Q: What chemical problem does this site on the Enterococcus TdcF protein pose for an antibody?

A: It is a largely polar surface of helices and loops, with a few hydrophobic side chains. A binder has to replace the hydrogen bonds to water that it breaks there.

Q: The target sequence is: MAIYTDTKIAQGPFLFISGQTPSQDGATPEDPQEQTTIVLKKIEQLLSANQLSWSSVVKMTVFLTDAAYLAAVRTAFTTILAENKPAMSLVIVAGLVAPEFKVEIDAQATLA

The starting Fv, numbered sequentially along each chain, is: VH: QVQLQESGPGLVKPSETLSLTCTVSGFSSKDYFDHWVRQAPGKGLEWLGVIYSSGGTDYNTPFTSRLTISVDTSKNQFSLKLSSVTAADTAVYYCARQEKHAIDHWGQGTLVTVSS VL: EIVLTQSPDFQSVTPKEKVTITCRASQSVFNRLHWYQQKPDQSPKLLIKHASTLESGIPSRFSGSGSGTDFTLTINSLEAEDAATYYCQQNIGWPTTFGQGTKLEIK

Computed backbone of the complex, before any changes:
Amino acid sequence: MAIYTDTKIAQGPFLFISGQTPSQDGATPEDPQEQTTIVLKKIEQLLSANQLSWSSVVKMTVFLTDAAYLAAVRTAFTTILAENKPAMSLVIVAGLVAPEFKVEIDAQATLA
Amino acid sequence: QVQLQESGPGLVKPSETLSLTCTVSGFSSKDYFDHWVRQAPGKGLEWLGVIYSSGGTDYNTPFTSRLTISVDTSKNQFSLKLSSVTAADTAVYYCARQEKHAIDHWGQGTLVTVSS
Amino acid sequence: EIVLTQSPDFQSVTPKEKVTITCRASQSVFNRLHWYQQKPDQSPKLLIKHASTLESGIPSRFSGSGSGTDFTLTINSLEAEDAATYYCQQNIGWPTTFGQGTKLEIK
């Protein structure tokens, strides 16, 4: 089941959320699903601090360091975003800013 | 439809803690914001604070040192505690839910009187 | 804090007339401005969300307009049951704030 939509129409104003890392309280878990859950929970908190929720999200970009993590990422998205499907780019990158980071995600939401 | 009902003591002595509970029933989305709003007799609406379904809180500036909002998900309840009350805290207290853009569900309100 | 100032504070109105109530924000709230109706001894009720979107079940005589800092609630053919106090609320961020209210009475 797809975790994204091909297109999503939105009006501004927009909230831009910087890439969130899987570090929490100075620690990063080994498991890629746990890492993705941390990242998504951080994004959810930023949304809530701006009176938004997952239904407000228009676009996300998902950075992975290995294609083997894709199933874990899909599971975390399904669990946390439920029926909400943003437009999405998911890409494999050579690395993230720390070697233990397996995933980083940014997001764009609408206040409309 | 979501329904909200405030409960708690209607009379509180000065300097004590005002404690109210809101019970939520009916179907609701997973994403919401639960508010406390009060209205002193003859006055307008005053927002007190919010607890998010995601777990955070925000409080109106005058109340940050005295107000705690918490949730008990097993009972579908969220609560307000306002410490060190005075006569100025006498008001009707509303609990309310914002499911998306605006506060779309309100409790009936409960009058709390602060008096000796 | 974003201050919302409503005008007028009070208005005595005749049934069937058009009534307008304004809300001015101290800074832009974009379209994150909502209107509530509170009848005597009742809880507030959401009328209009996002400046202009009528909440389900609200009569079409109610409408809202505006964006940024200047907003208007309109009742296009006042009915006796519309006697109430009306509040605007902004929620561009925390804290959310309410206007001071506009009380409508029927002549």

What kind of evidence is there?

A: All structures and binding outcomes here come from computation, not measurement. Each mutant is compared with the template, the best design so far.

Q: What does heavy H101L, in CDR-H3, do?

A: Predicted binding is essentially unchanged, so the template stays. Histidine only grazes target Ala112, and leucine finds no lasting contact.

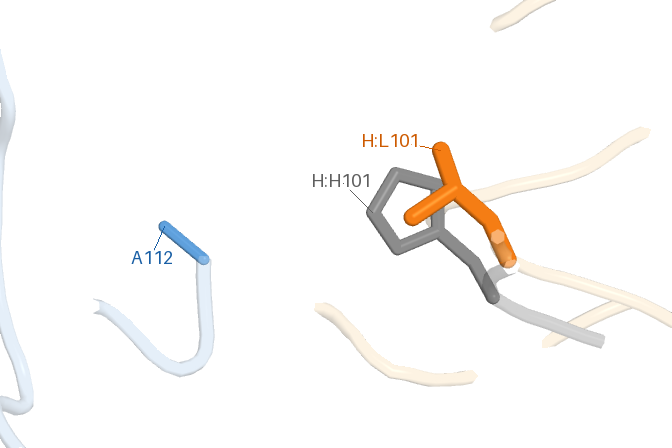
Heavy H101L is shown near target Ala112, with the old side chain gray, the new one orange and the target blue. Each close-up shows one of several predicted models, with close polar atoms joined by dashes; the discussion ignores those that don't recur across predictions.

Q: And light R32H, in CDR-L1?

A: This mutant is a far poorer predicted binder. Arginine hydrogen-bonds to the backbone of target Gln51 and Leu111 and lies against that leucine. With histidine, no reliable binding geometry emerges, perhaps because the short ring cannot bridge both backbone sites.

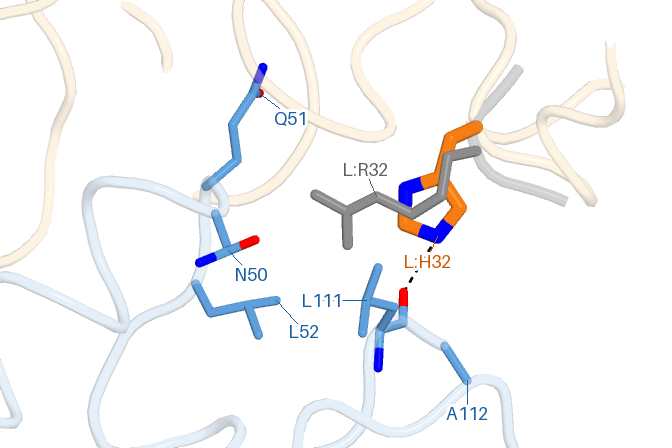
Light R32H is shown with target Gln51, Leu52 and Leu111.

Q: How does light G93Y, in CDR-L3, fare?

A: It scores below the template. The glycine backbone hydrogen-bonds to target Gln51, whereas the mutant's placement is uncertain. There may be too little room for a ring.

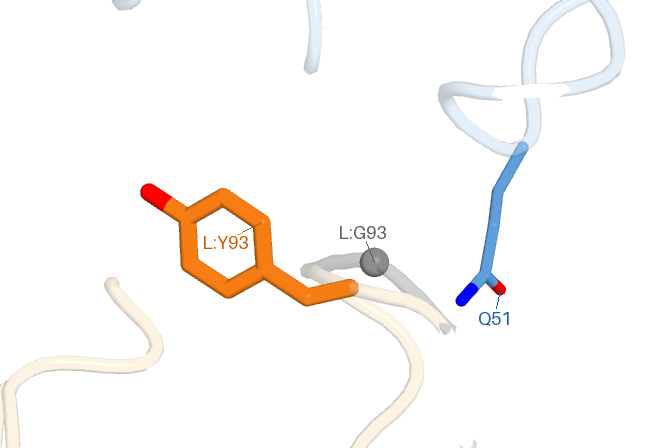
Light G93Y appears beside target Gln51.

Q: What about heavy K30R/D31E/D104E?

A: Predicted binding is improved, and this becomes the template. In CDR-H1, Lys30 only brushes target Thr79, but Arg30 hydrogen-bonds to its backbone. Heavy Glu31, like aspartate, touches target Ser53 and sits near the like charge of Glu44, but adds packing against Trp54 and a hydrogen bond to its backbone. Heavy Ser54 also gains a bond to target Gln45, while heavy position 104, in CDR-H3, has no stable contact either way. Longer reach plausibly helps, though no single change can be credited.

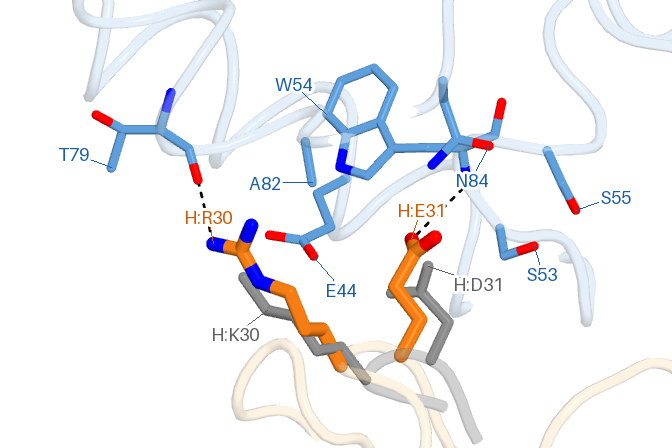
Heavy K30R/D31E is shown with target Glu44, Ser53, Trp54 and Thr79.

Q: What happens with heavy E31M/G56N plus light R32K?

A: The modelled interaction gets much weaker, with no dependable pose. The changes put at risk the bonds from heavy Glu31 and light Arg32 to the target backbone, and enlarge heavy Gly56, which skims target Gln45. Their effects cannot be separated.

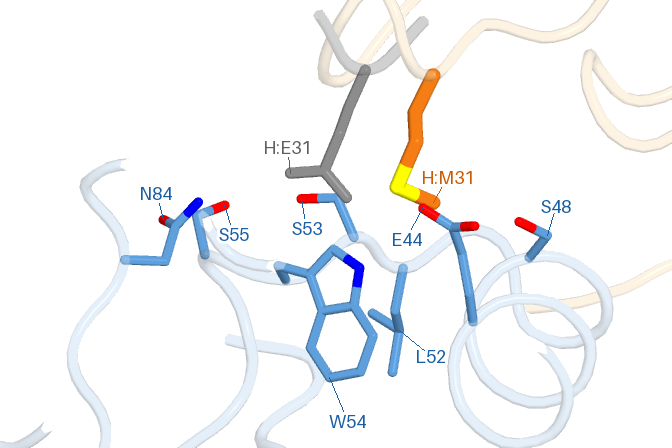
Heavy E31M is shown with target Glu44, Ser53 and Trp54.

Q: And heavy Y52L, in CDR-H2?

A: It is computed to be strongly unfavorable. Tyrosine rests on Gln45, Ser48 and Ala49 of a target helix. The mutant has no clear placement, suggesting that leucine cannot replace the broad, flat ring.

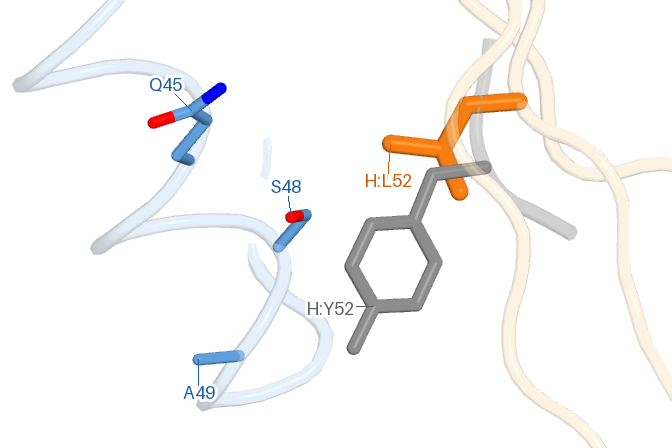
Heavy Y52L appears with target Gln45, Ser48 and Ala49.

Q: What does heavy S54T do in that loop?

A: It scores about level with the template and is not kept. Threonine retains serine's packing against target Glu44 and its hydrogen bond to Gln45, but loses the one to Ser48. A new bond from heavy Gln98 to target Gln51 may compensate.

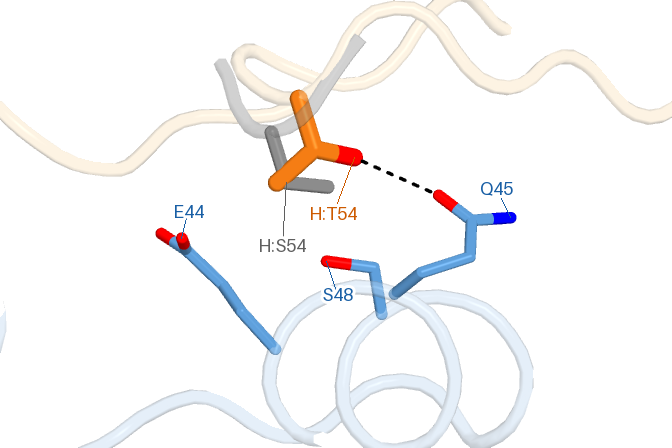
Heavy S54T is shown with target Glu44, Gln45 and Ser48.

Q: And heavy D58T, also in CDR-H2?

A: This is a better predicted binder and the new template. Neither residue holds a contact with the target. Heavy Gln98 gains a hydrogen bond to target Gln51, but that also happens with heavy S54T without net benefit, so the contacts do not fully explain the gain.

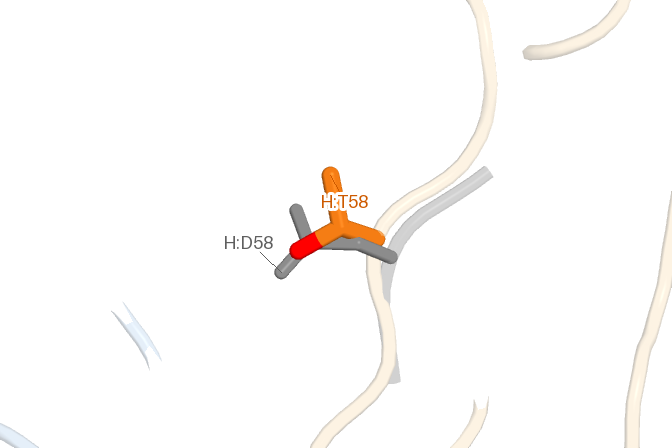
Heavy D58T is shown with no target residue close enough to draw.

Q: How about light W94Q, in CDR-L3?

A: Predicted binding is sharply reduced. Tryptophan hydrogen-bonds to the backbone of target Ser48 and covers Ala49 and Gln51, while the mutant cannot be placed reliably. Glutamine can donate a hydrogen bond too, so the missing indole surface probably matters.

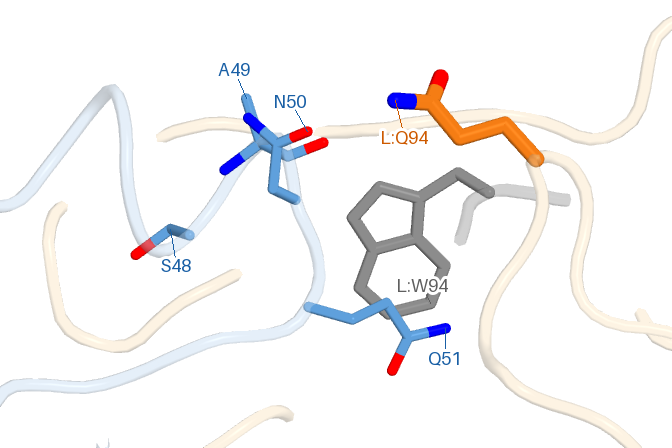
Light W94Q, overlaid on the template's pose, appears with target Ser48, Ala49 and Gln51.

Q: What comes of light N31I, in CDR-L1?

A: The modelled interaction stays about the same, and so does the template. Asparagine's faint contacts with target Leu111 and Ala112 disappear. Light Phe30 gains packing against both and against target Gly12, without net benefit.

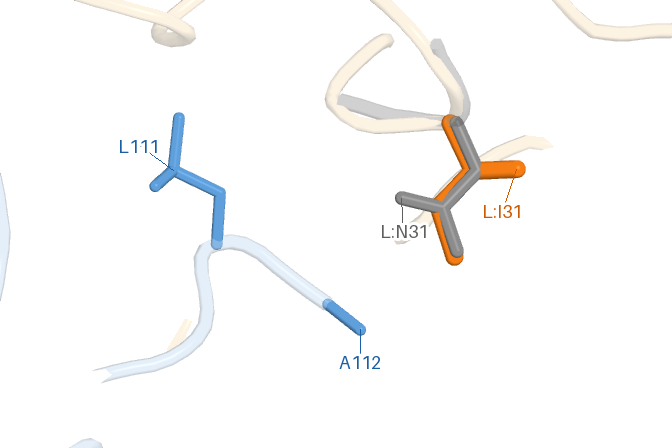
Light N31I is shown with target Leu111 and Ala112.

Q: And heavy E31S?

A: Predicted binding is reduced. Serine only grazes target Glu44 and Ser53, giving up glutamate's packing and backbone bond at target Trp54. That reach apparently outweighs any relief from charge repulsion.

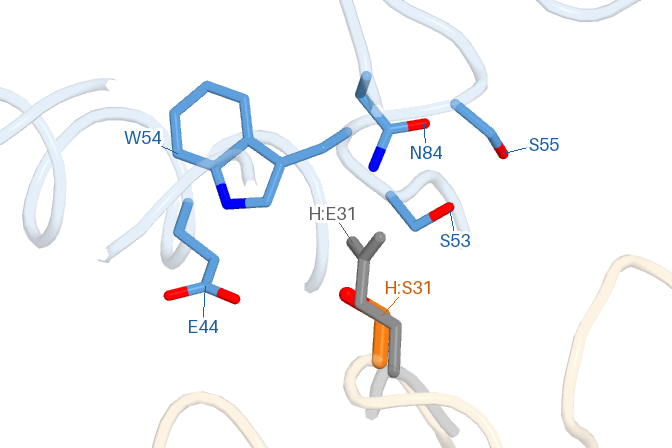
Heavy E31S appears with target Glu44, Ser53 and Trp54.

Q: What about heavy Y52T/G56T with light R32Y?

A: The mutant scores far below the template, and its pose is uncertain. It removes the heavy Tyr52 ring from the target helix, adds bulk near target Gln45 and replaces the backbone-binding light Arg32. Any of these could contribute.

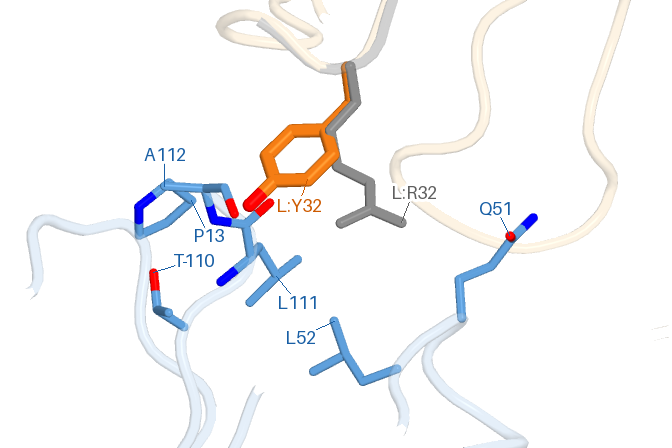
Light R32Y, overlaid on the template's pose, appears with target Pro13, Gln51 and Leu111.

Q: And light R32Y alone?

A: It is a much poorer predicted binder, again without a settled pose, so this change suffices for a large loss. Like histidine, tyrosine probably cannot reproduce arginine's bonds to the backbone of both target Gln51 and Leu111.

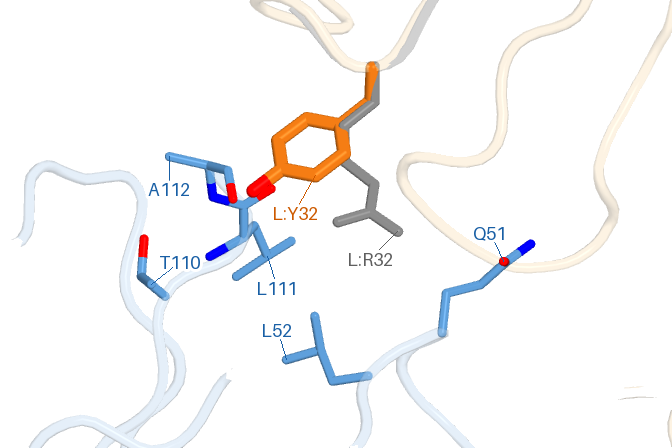
Light R32Y is overlaid on the template's pose beside target Gln51, Thr110 and Leu111.

Q: How does heavy E31I fare?

A: The modelled interaction gets far weaker, and no trustworthy pose emerges. Isoleucine's side chain cannot hydrogen-bond to the backbone of target Trp54. Serine loses that bond at less cost, so branched, nonpolar bulk may be an added burden.

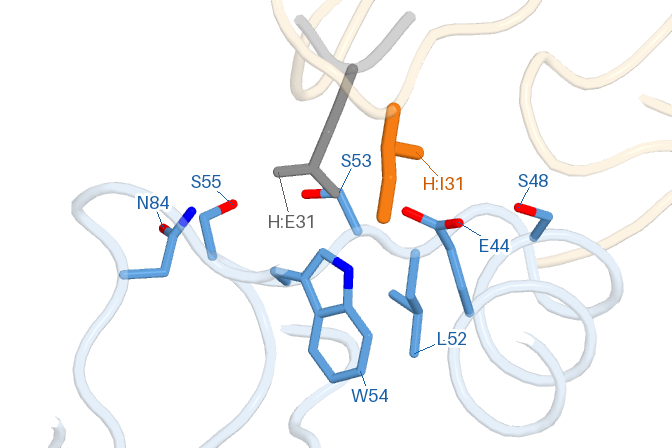
Heavy E31I is shown with target Glu44, Ser53 and Trp54.

Q: What does light N31P do?

A: It is computed to be unfavorable. Where asparagine makes only glancing contact, proline presses against target Pro13 and Ala112, and light His50 also reaches that alanine. However, light Phe30 leaves target Pro13, heavy Tyr52 leaves target Ala49, and heavy Gln98 loses its bond to target Gln51. Proline's rigid backbone may shift the whole fit.

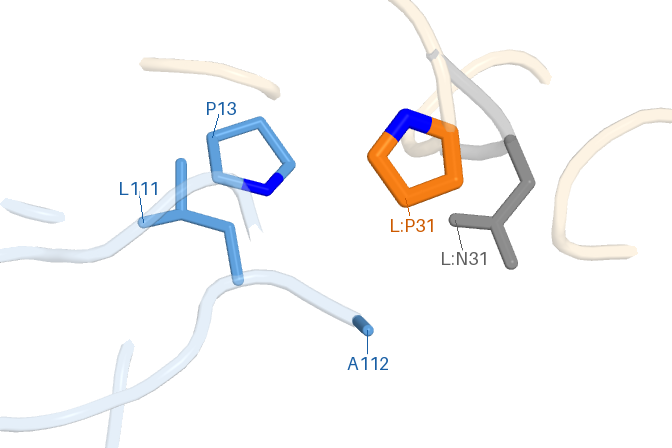
Light N31P appears with target Pro13, Leu111 and Ala112.

Q: And heavy Q98N, in CDR-H3?

A: It scores below the template. Asparagine, one methylene shorter, seems unable to reach target Gln51. The hydrogen bond is lost, as is the packing of light Asn91 against that residue.

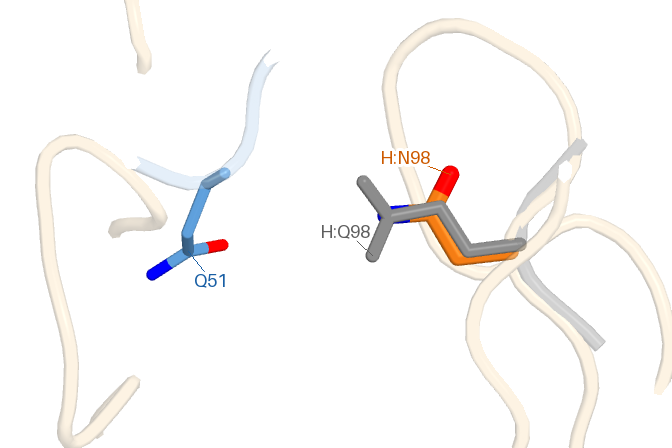
Heavy Q98N is shown with target Gln51.

Q: What about heavy Q98R?

A: The modelled interaction gets stronger, making this the template. Arginine keeps a hydrogen bond to the side chain of target Gln51 and adds one to its backbone. Its length and multiple donors probably outweigh the loss of light Asn91's packing there.

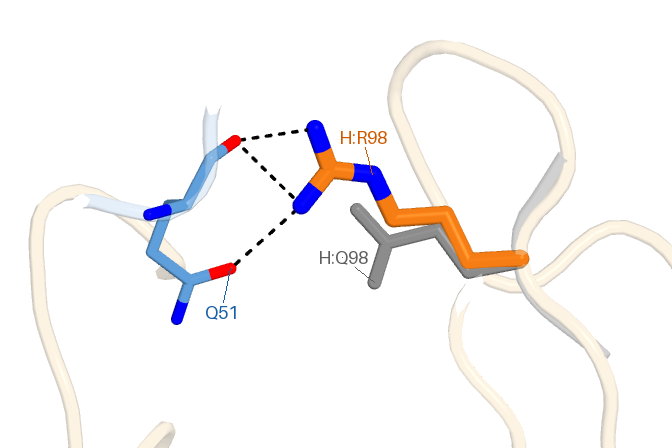
Heavy Q98R is shown with target Gln51.

Q: And heavy F33G/Y52T/G55T, across CDR-H1 and CDR-H2?

A: Predicted binding is greatly reduced. Heavy Gly33 loses phenylalanine's packing against target Ser48 and Gln51, heavy Thr52 merely brushes target Ser48, and heavy Arg30 lets go of target Thr79 and Ala82. In return, heavy Thr55 meets target Gln45 and hydrogen-bonds to Ser48, heavy Tyr32 lies against target Leu52 and Ser53, and heavy Glu31 bonds to target Ser53, away from Glu44. These gains apparently cannot replace two aromatic rings, though the changes are not isolated.

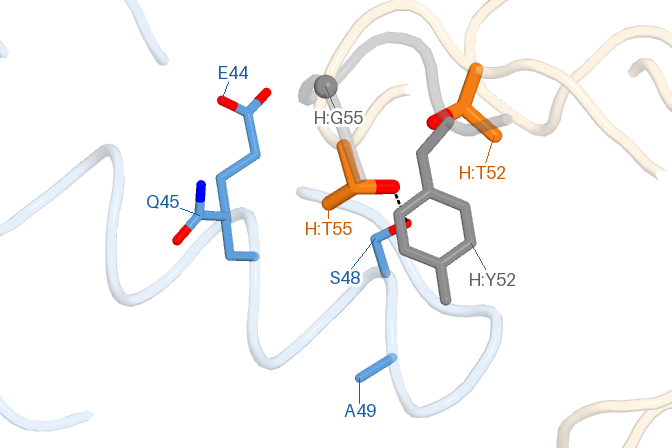
Heavy Y52T/G55T appears with target Glu44, Gln45, Ser48 and Ala49.

Q: Which design is best overall?

A: It carries heavy K30R/D31E/D58T/Q98R/D104E with the original light chain. It is a far better predicted binder than the start, with a confidently modelled interface.

Its sequence is: VH: QVQLQESGPGLVKPSETLSLTCTVSGFSSREYFDHWVRQAPGKGLEWLGVIYSSGGTTYNTPFTSRLTISVDTSKNQFSLKLSSVTAADTAVYYCARREKHAIEHWGQGTLVTVSS VL: EIVLTQSPDFQSVTPKEKVTITCRASQSVFNRLHWYQQKPDQSPKLLIKHASTLESGIPSRFSGSGSGTDFTLTINSLEAEDAATYYCQQNIGWPTTFGQGTKLEIK

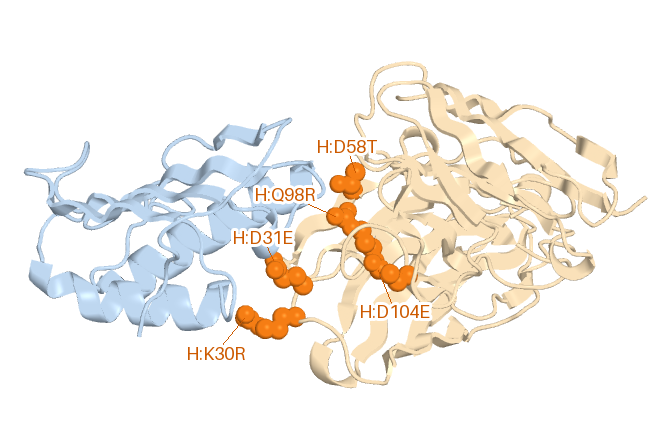
The final complex shows the target in pale blue and the binder in pale orange, with side chains that differ from the start as orange spheres.

Q: What does this target want from a binder?

A: The predictions favor long polar side chains that reach its backbone: heavy Arg98 at target Gln51, light Arg32 at target Gln51 and Leu111, and heavy Glu31 at target Trp54. Heavy Arg30 does likewise at target Thr79, though its own contribution is not isolated.

They also favor aromatic rings over target Ser48, Ala49 and Gln51, supplied by heavy Tyr52, light Trp94 and, on less direct evidence, heavy Phe33. Threonine is preferred to aspartate at heavy position 58, for unclear reasons.

The changes to avoid are shrinking those rings, shortening the side chains at heavy positions 31 and 98, putting rings in place of light Arg32 or Gly93, and placing proline at light position 31. New contacts seem to help little when they come at the expense of these central ones.